# A nanobody against an acidic surface of a DUF4259 protein

The starting design was a nanobody (VHH) that sat with all three of its binding loops against a largely helical, acidic face of a DUF4259 domain-containing protein from Bacillales. All structures and binding effects described here were computed rather than measured, and may be mistaken.

Target sequence: MGSWGKASLESDEGLDVLEALIKYVVDRESVKLKDLITHYRELGLLSEDPEEEDYLYDNTAIALAEIVCAYIENGKTKYEELSGLKEIVWETEELLELKQLVQQVLDNKGGERELYELREDDSDWMKHMENVIRILSKRI

Starting nanobody: QLQLVESGGGLVQAGGSMRLSCAASGTTGRLRWGWHRQAPGKQRELVAKILIAFIEYDDSVKGRFTISRDNTKNTVYLQMNSLKVEDTAVYYCAARSVKSPLEEYWGQGTQVTVSS

Co-folded model of the target and the binder:
Amino acid sequence: MGSWGKASLESDEGLDVLEALIKYVVDRESVKLKDLITHYRELGLLSEDPEEEDYLYDNTAIALAEIVCAYIENGKTKYEELSGLKEIVWETEELLELKQLVQQVLDNKGGERELYELREDDSDWMKHMENVIRILSKRI
Amino acid sequence: QLQLVESGGGLVQAGGSMRLSCAASGTTGRLRWGWHRQAPGKQRELVAKILIAFIEYDDSVKGRFTISRDNTKNTVYLQMNSLKVEDTAVYYCAARSVKSPLEEYWGQGTQVTVSS
Repeated sequence: MGSWGKASLESDEGLDVLEALIKYVVDRESVKLKDLITHYRELGLLSEDPEEEDYLYDNTAIALAEIVCAYIENGKTKYEELSGLKEIVWETEELLELKQLVQQVLDNKGGERELYELREDDSDWMKHMENVIRILSKRI
Repeated sequence: QLQLVESGGGLVQAGGSMRLSCAASGTTGRLRWGWHRQAPGKQRELVAKILIAFIEYDDSVKGRFTISRDNTKNTVYLQMNSLKVEDTAVYYCAARSVKSPLEEYWGQGTQVTVSS
């Protein structure tokens, strides 16, 4: 099904998120989280309706959160293609928005989130999701 | 329901070129695509995939094959250059909707035969 790990970055959806970011930052050492969120919406990888129940949008939000978490904790990701990107700049409001997008998946908000239904019995996934939320919360 | 039809296969001499096409019907949504191949007695293997932003090639075809798409025709292409006898296989296209990515659809396959 196009996934090989517990992280959303370890999926076909994650590959699209990474590739879009790599292309976006090819000439940049710094980007704003607000601009990344807008960029993903323009590409159709993230919905203009933040509560929309959609496997693609939910994975995009989580994958972006995973990337942001890497910058919060390490100042970088493990991905060599992103080594030129030295920082992601955010306002607290944008981190809160991202946290809410991730939290709604973990909570199965709306009751019909396909990603949640697929993963709800995977305790490693649940722990991972809780960890993403915890890291984001450090800077809110 | 998504239906995929491959075309463009046939017989080609080593060193030659061929372009495969795969058209989808039964959907209005964006698709993620792959080309796979199966040689006699071998398992089916991924040749190339084109997602929304991401493109990947098997190492054996890098620099020789190019995957591309035309969203207005719901069609994916595989341009195959510098063909080798080892490229002989039945080539299958595969697709998944970006909105319902848990189901994968396959074409019937088209034979590519590379003669020495």

Residues are numbered sequentially along each chain, not by an antibody scheme. In the binder's CDR2, the backbone of Ile52, Ala53 and Phe54 hydrogen-bonded to target Asp16. Binder Leu51 and Phe54 lay against target Leu15, while Ile52 reached target Leu45 and Leu56.

Basic side chains surrounded this center. Binder Arg32 in CDR1 paired with target Glu13 and Asp16, and binder Lys49 and Arg96 with target Asp12. Further along CDR3, Val98, Lys99 and Pro101 met the target's Leu56, Asp54 and Tyr55, respectively. Each design was compared with the baseline, meaning the best design up to that point.

## Around target Asp12

The first design, R96L, replaced the CDR3 arginine that formed a salt bridge with target Asp12. The mutation was predicted to be harmless but brought no gain, so the baseline stood. Leu96 rested against target Met1, and binder Arg32 lost its bridge to target Asp16 and its packing against Glu13. The charge pair at position 96 was apparently dispensable, as solvent-exposed pairs often are.

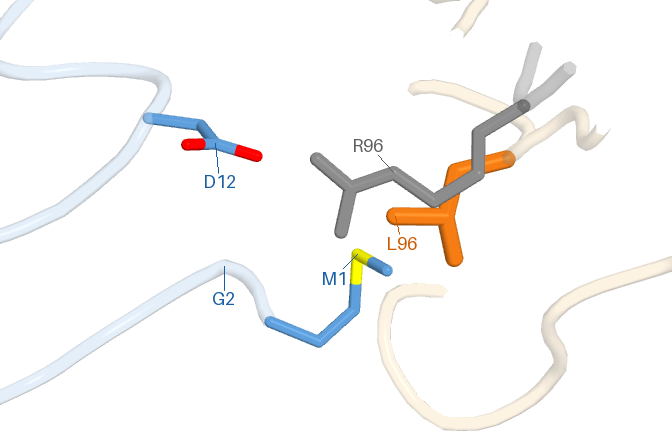
R96L beside target Met1, Gly2 and Asp12, with the old side chain in gray, the new one in orange and target residues in blue. Only one of the repeated predictions is pictured each time, with dashes for its possible hydrogen bonds; the text counts only contacts that most of the models share.

L51V shortened the CDR2 leucine that lay across target Asp12, Leu15 and Asp16. Predicted binding was far weaker, and the nanobody could not be placed reliably on the target. Valine branches right beside the backbone and may have distorted the loop that held target Asp16, though there were no contacts to confirm this.

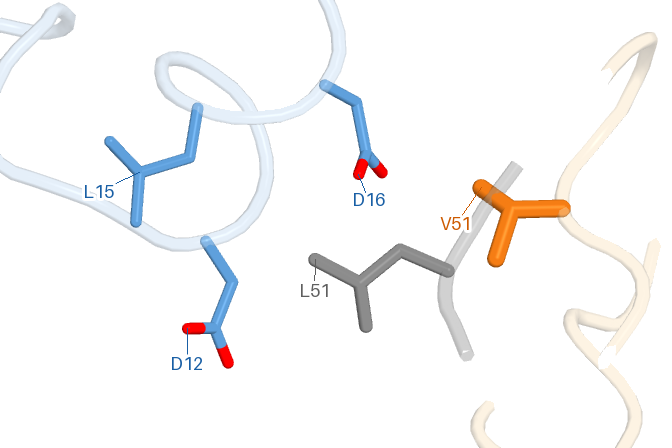
L51V with target Asp12, Leu15 and Asp16.

K49H/F54P changed both the lysine paired with target Asp12 and the phenylalanine that covered target Leu15 and Glu19. The calculation strongly disfavored the pair and gave no trustworthy complex. Proline lacks the amide hydrogen needed to donate a backbone bond to target Asp16, and histidine is usually uncharged, so either mutation could have been responsible.

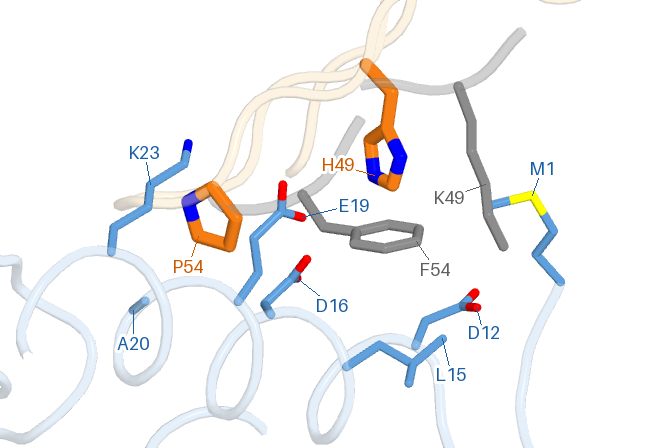
K49H/F54P with target residues including Asp12, Leu15, Asp16 and Glu19.

## The CDR3 rim and the tip of CDR2

L102W enlarged a CDR3 leucine that only grazed target Glu114. It was expected to enhance affinity, and this design became the baseline. Trp102 lay against target Glu114, Glu117 and Leu118, suggesting that its longer reach engaged a helix the leucine had mostly missed.

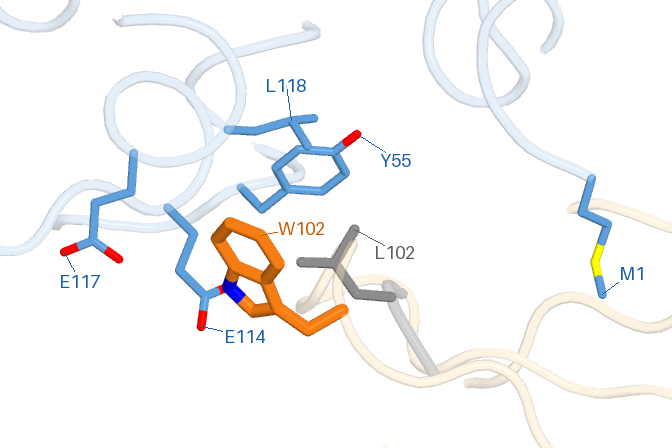
L102W among target Tyr55, Glu114, Glu117 and Leu118.

A53V enlarged the alanine that, in this baseline, touched target Asp16 and Glu19 and bonded to Asp16 through its backbone. The calculation favored it, and Val53 was carried forward with Trp102. Valine kept the backbone bond and the Glu19 contact, while binder Arg32 lost its bridge to target Asp16. A snugger nonpolar fit was plausible, but the contacts alone did not explain the gain.

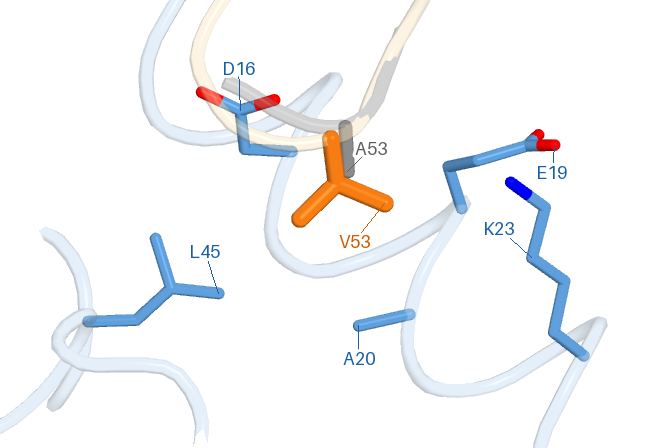
A53V near target Asp16, Glu19, Ala20, Lys23 and Leu45.

F54R put a positive charge in place of the ring lying on target Leu15 and Glu19. This was predicted to be harmful, and Phe54 stayed. Arginine preserved both contacts and the backbone bond to target Asp16, and even added a salt bridge to Glu19. An aromatic face probably covered this part of the helix better than a flexible chain that was costly to desolvate.

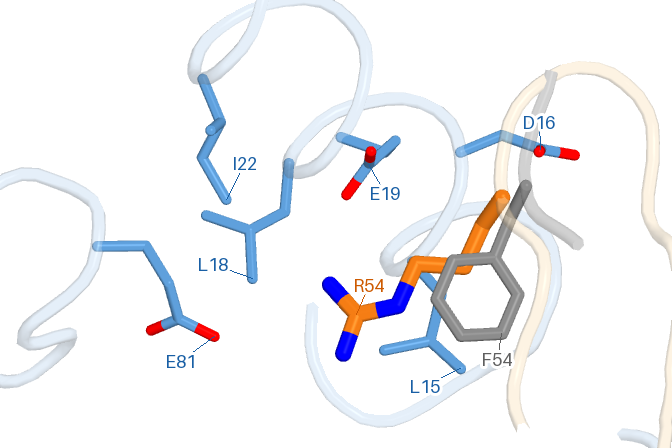
F54R with target Leu15, Asp16, Leu18, Glu19 and Ile22.

## The CDR2 and CDR3 loops together

L51G/W102G removed two side chains: the leucine, now touching target Asp12 and Leu15, and the tryptophan, now against target Tyr55, Glu114 and Leu118. Predicted binding was about the same, and the baseline was kept. Gly51 merely brushed target Asp16, and Gly102 target Met1. However, binder Phe54 gained contact with target Asp12, and binder Arg32 and Val53 with target Asp16. These adjustments may have offset the lost packing, or one mutation may have masked the cost of the other.

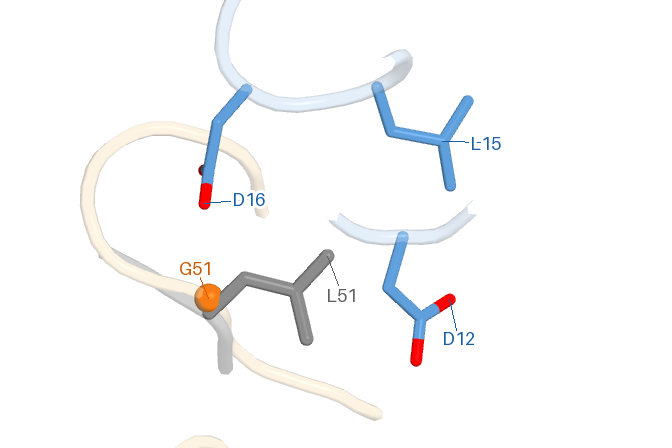
L51G with target Asp12, Leu15 and Asp16.

T28D/P101G altered a CDR1 threonine with no persistent target contact and the CDR3 proline resting on target Tyr55. The calculation was indifferent to the pair, which was not retained. Asp28 also found no lasting partner, while the backbone of Gly101 hydrogen-bonded to target Glu114. Binder Arg96, which lay against target Met1 in the baseline, now bridged to target Asp12 and Glu13. New polar contacts may have roughly balanced the loss of proline's packing and rigidity.

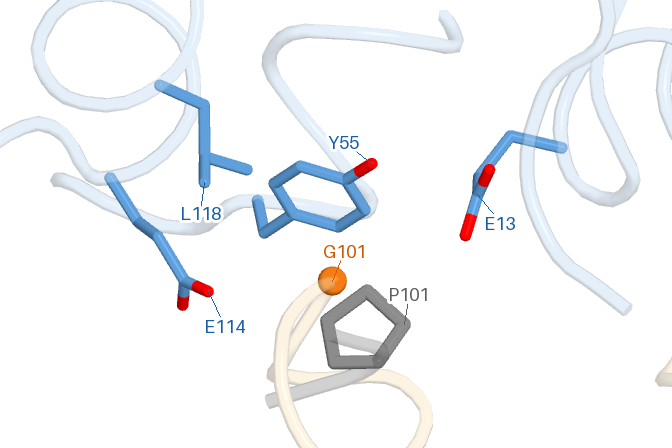
P101G near target Glu13, Tyr55, Glu114 and Leu118.

L51V/R96P exchanged the leucine on target Asp12 and Leu15 together with the arginine on target Met1. The combination was expected to reduce affinity sharply, and no dependable binding geometry emerged. L51V had behaved this way alone, so any further harm from proline could not be judged.

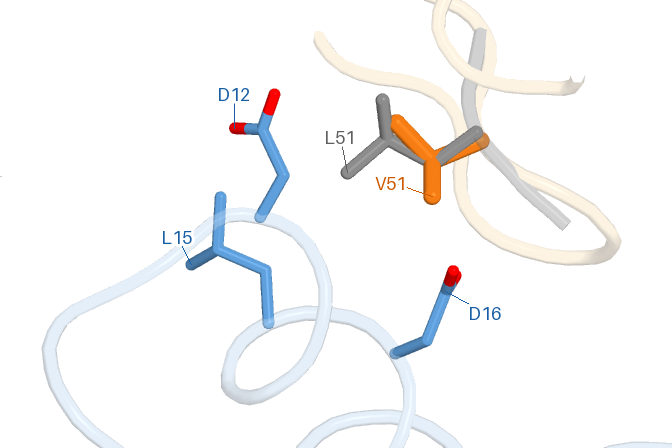
L51V laid onto the earlier design's pose, with target Asp12, Leu15 and Asp16.

V53W/V98Y placed aromatic rings where one valine touched target Glu19 and another touched target Leu56. The design was heavily disfavored by the calculation, although its contacts spread. Trp53 reached target Leu43 and Leu45, and Tyr98 met target Glu13 and hydrogen-bonded to Asp16. Binder Phe54 lost contact with target Glu19, hinting that one or both rings had crowded CDR2 out of its preferred seat.

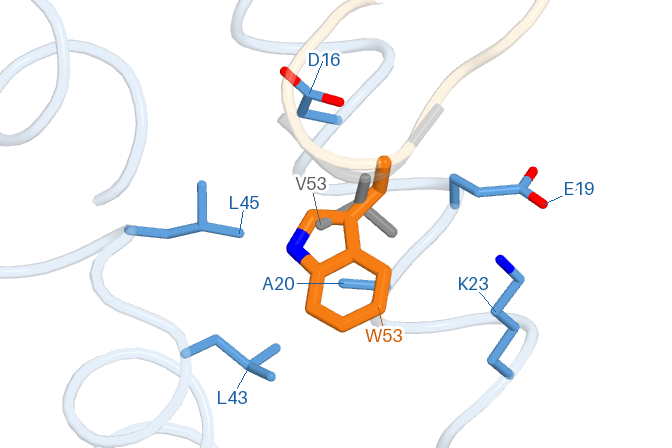
V53W among target Asp16, Glu19, Ala20, Lys23, Leu43 and Leu45.

## Along target Leu15, Asp16 and Glu19

F54I substituted an aliphatic side chain for the ring over target Leu15 and Glu19. Predicted binding was much weaker, with no convincing placement of the nanobody. Hydrophobicity alone seemed insufficient: isoleucine lacks a flat face, and its branch near the backbone may have disturbed the bond to target Asp16.

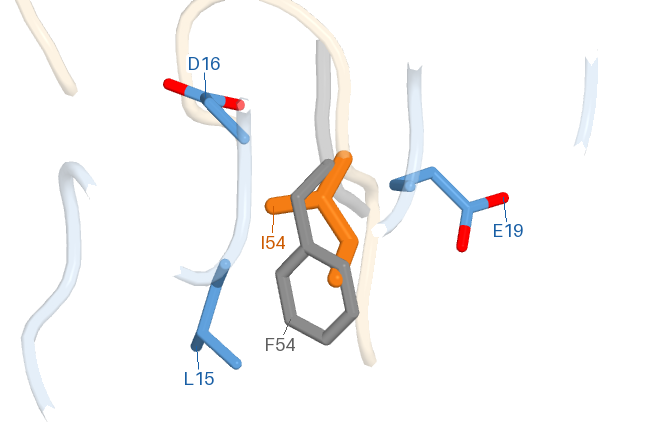
F54I beside target Leu15, Asp16 and Glu19.

L51R brought a long, basic side chain to the leucine's site against target Asp12 and Leu15. The mutation was predicted to be very harmful. Arg51 kept those contacts and formed salt bridges with target Asp16 and Glu19, but its neighbors shifted. Binder Phe54 left target Leu15 for Ala20 and Lys23, and binder Val53 left target Glu19 for Leu45. The displaced packing probably cost more than the charge pairs returned.

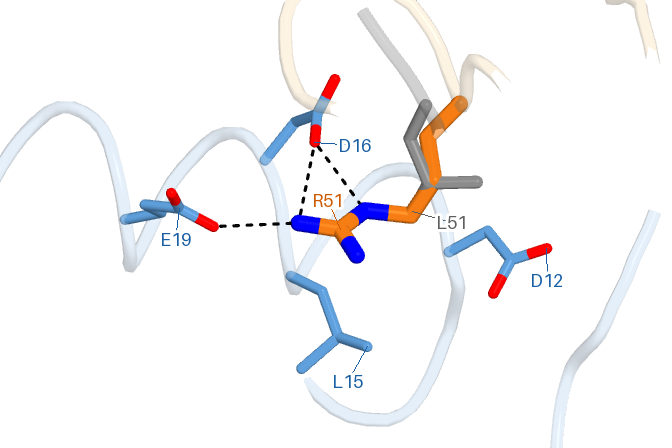
L51R with target Asp12, Leu15, Asp16 and Glu19.

V53T swapped a methyl group for a hydroxyl on the valine touching target Glu19. The calculation disfavored it, and the baseline again stood. Threonine retained valine's contacts and added hydrogen bonding to both the side chain and backbone of target Asp16. Because the two residues are so alike in shape, the likely cost was taking the hydroxyl out of water, which the new bonds did not repay.

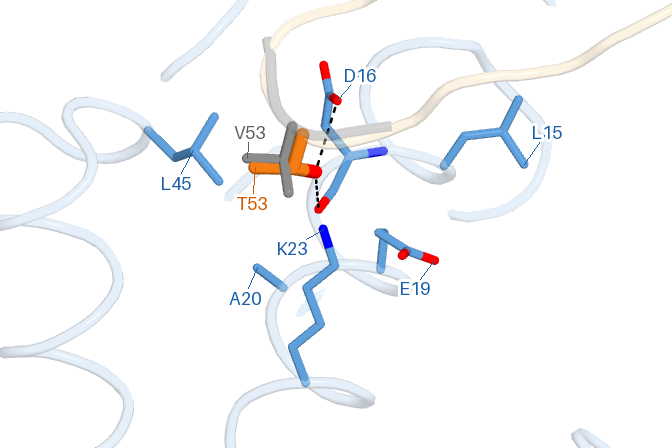
V53T near target Leu15, Asp16, Glu19 and Ala20.

## Target Leu118 and the Asp12–Glu19 helix face

W102K replaced the indole lying against target Tyr55, Glu114 and Leu118 with a flexible, charged chain. Expected affinity was essentially unchanged, and Trp102 remained. Lys102 kept only the Leu118 contact, while binder Pro101 picked up target Glu114. This rim apparently did not require an aromatic ring, perhaps because neighboring residues could share the packing.

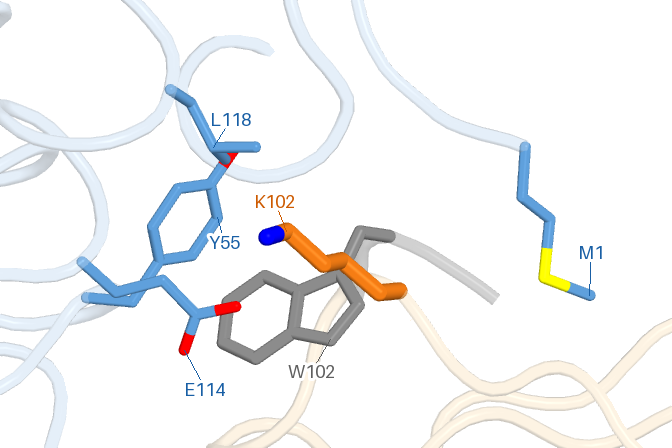
W102K with target Met1, Tyr55, Glu114 and Leu118.

R32Y/L51G changed the CDR1 arginine paired with target Glu13 and removed the leucine side chain from target Asp12 and Leu15. Predicted binding was stronger, and both mutations entered the baseline. Tyr32 stretched across target Asp12, Glu13 and Asp16 and hydrogen-bonded to Asp16, which Gly51 scarcely touched. Binder Val53 gained contact with target Asp16, and binder Phe54 and Arg96 with target Asp12. Glycine may have made room for the rings of Tyr32 and Phe54 to settle on the helix, but neither mutation was tested alone, so the credit belonged to the pair.

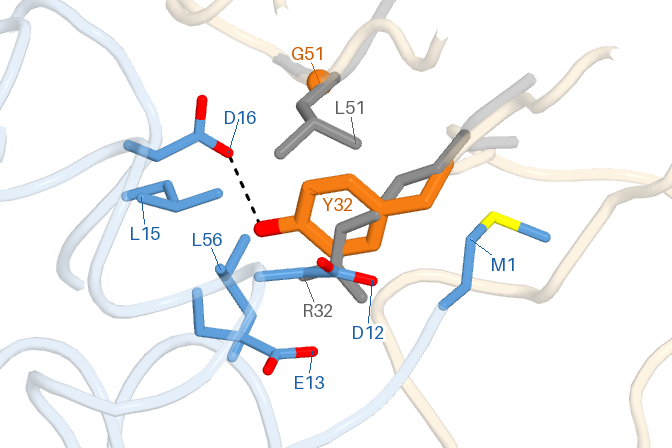
R32Y/L51G with target Asp12, Glu13, Leu15, Asp16 and Leu56.

F54K replaced a ring that by now spanned target Asp12, Leu15, Asp16 and Glu19. It was expected to reduce affinity and was not kept. Lysine held the backbone bond and formed a salt bridge with target Glu19, but no longer packed against Asp12 or Asp16. As with arginine at this position, a charge pair seemed a poor exchange for the aromatic surface.

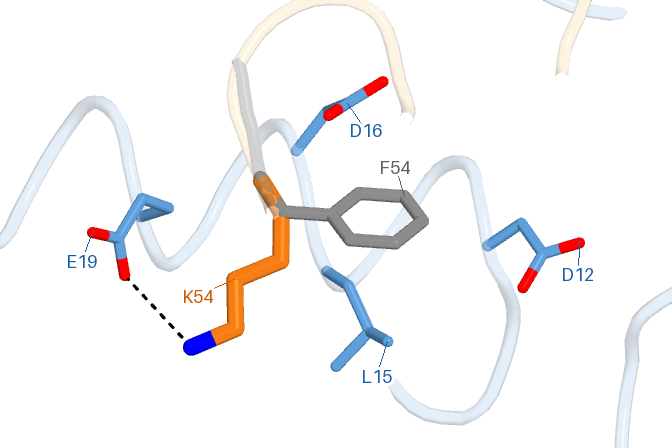
F54K beside target Asp12, Leu15, Asp16 and Glu19.

## The whole interface

The best design overall carried R32Y/L51G/A53V/L102W. Its predicted binding was far stronger than that of the starting design, and its interface was modelled with confidence.

Best design: QLQLVESGGGLVQAGGSMRLSCAASGTTGRLYWGWHRQAPGKQRELVAKIGIVFIEYDDSVKGRFTISRDNTKNTVYLQMNSLKVEDTAVYYCAARSVKSPWEEYWGQGTQVTVSS

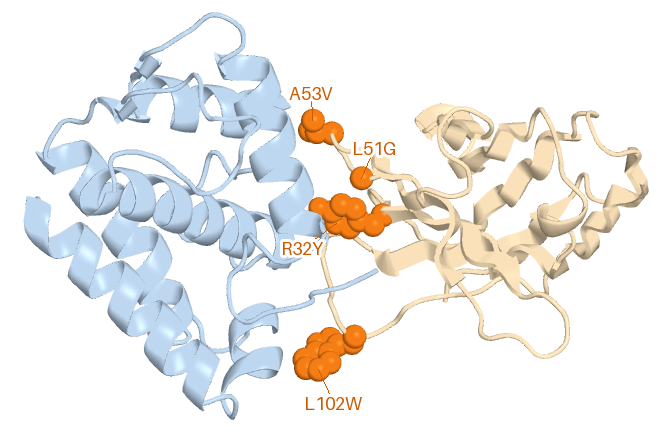
The whole final complex, with the target in pale blue, the binder in pale orange and the side chains that differ from the start (R32Y/L51G/A53V/L102W) as orange spheres.

The predictions favored a binder that held target Asp16 with the backbone of positions 52 to 54 and surrounded it with well-fitted, uncharged side chains. They preferred phenylalanine at binder position 54, over target Leu15 and Glu19, and a compact nonpolar valine at 53. Tyrosine at 32 was favored together with glycine at 51. Binder Ile52, never varied, supplied the packing against target Leu45 and Leu56.

At the rim the predictions were more permissive. Tryptophan at binder position 102 was preferred to leucine, lysine served about as well as tryptophan, and Arg96 was replaceable by leucine. Binder Lys49 and Lys99 kept their salt bridges to target Asp12 and Asp54, respectively, although their individual worth was not tested.

The calculation argued against valine or arginine at binder position 51, threonine at 53, large rings at 53 and 98 together, and every replacement tried for Phe54. Acidic as this target was, the predictions favored close packing in CDR2 over additional salt bridges.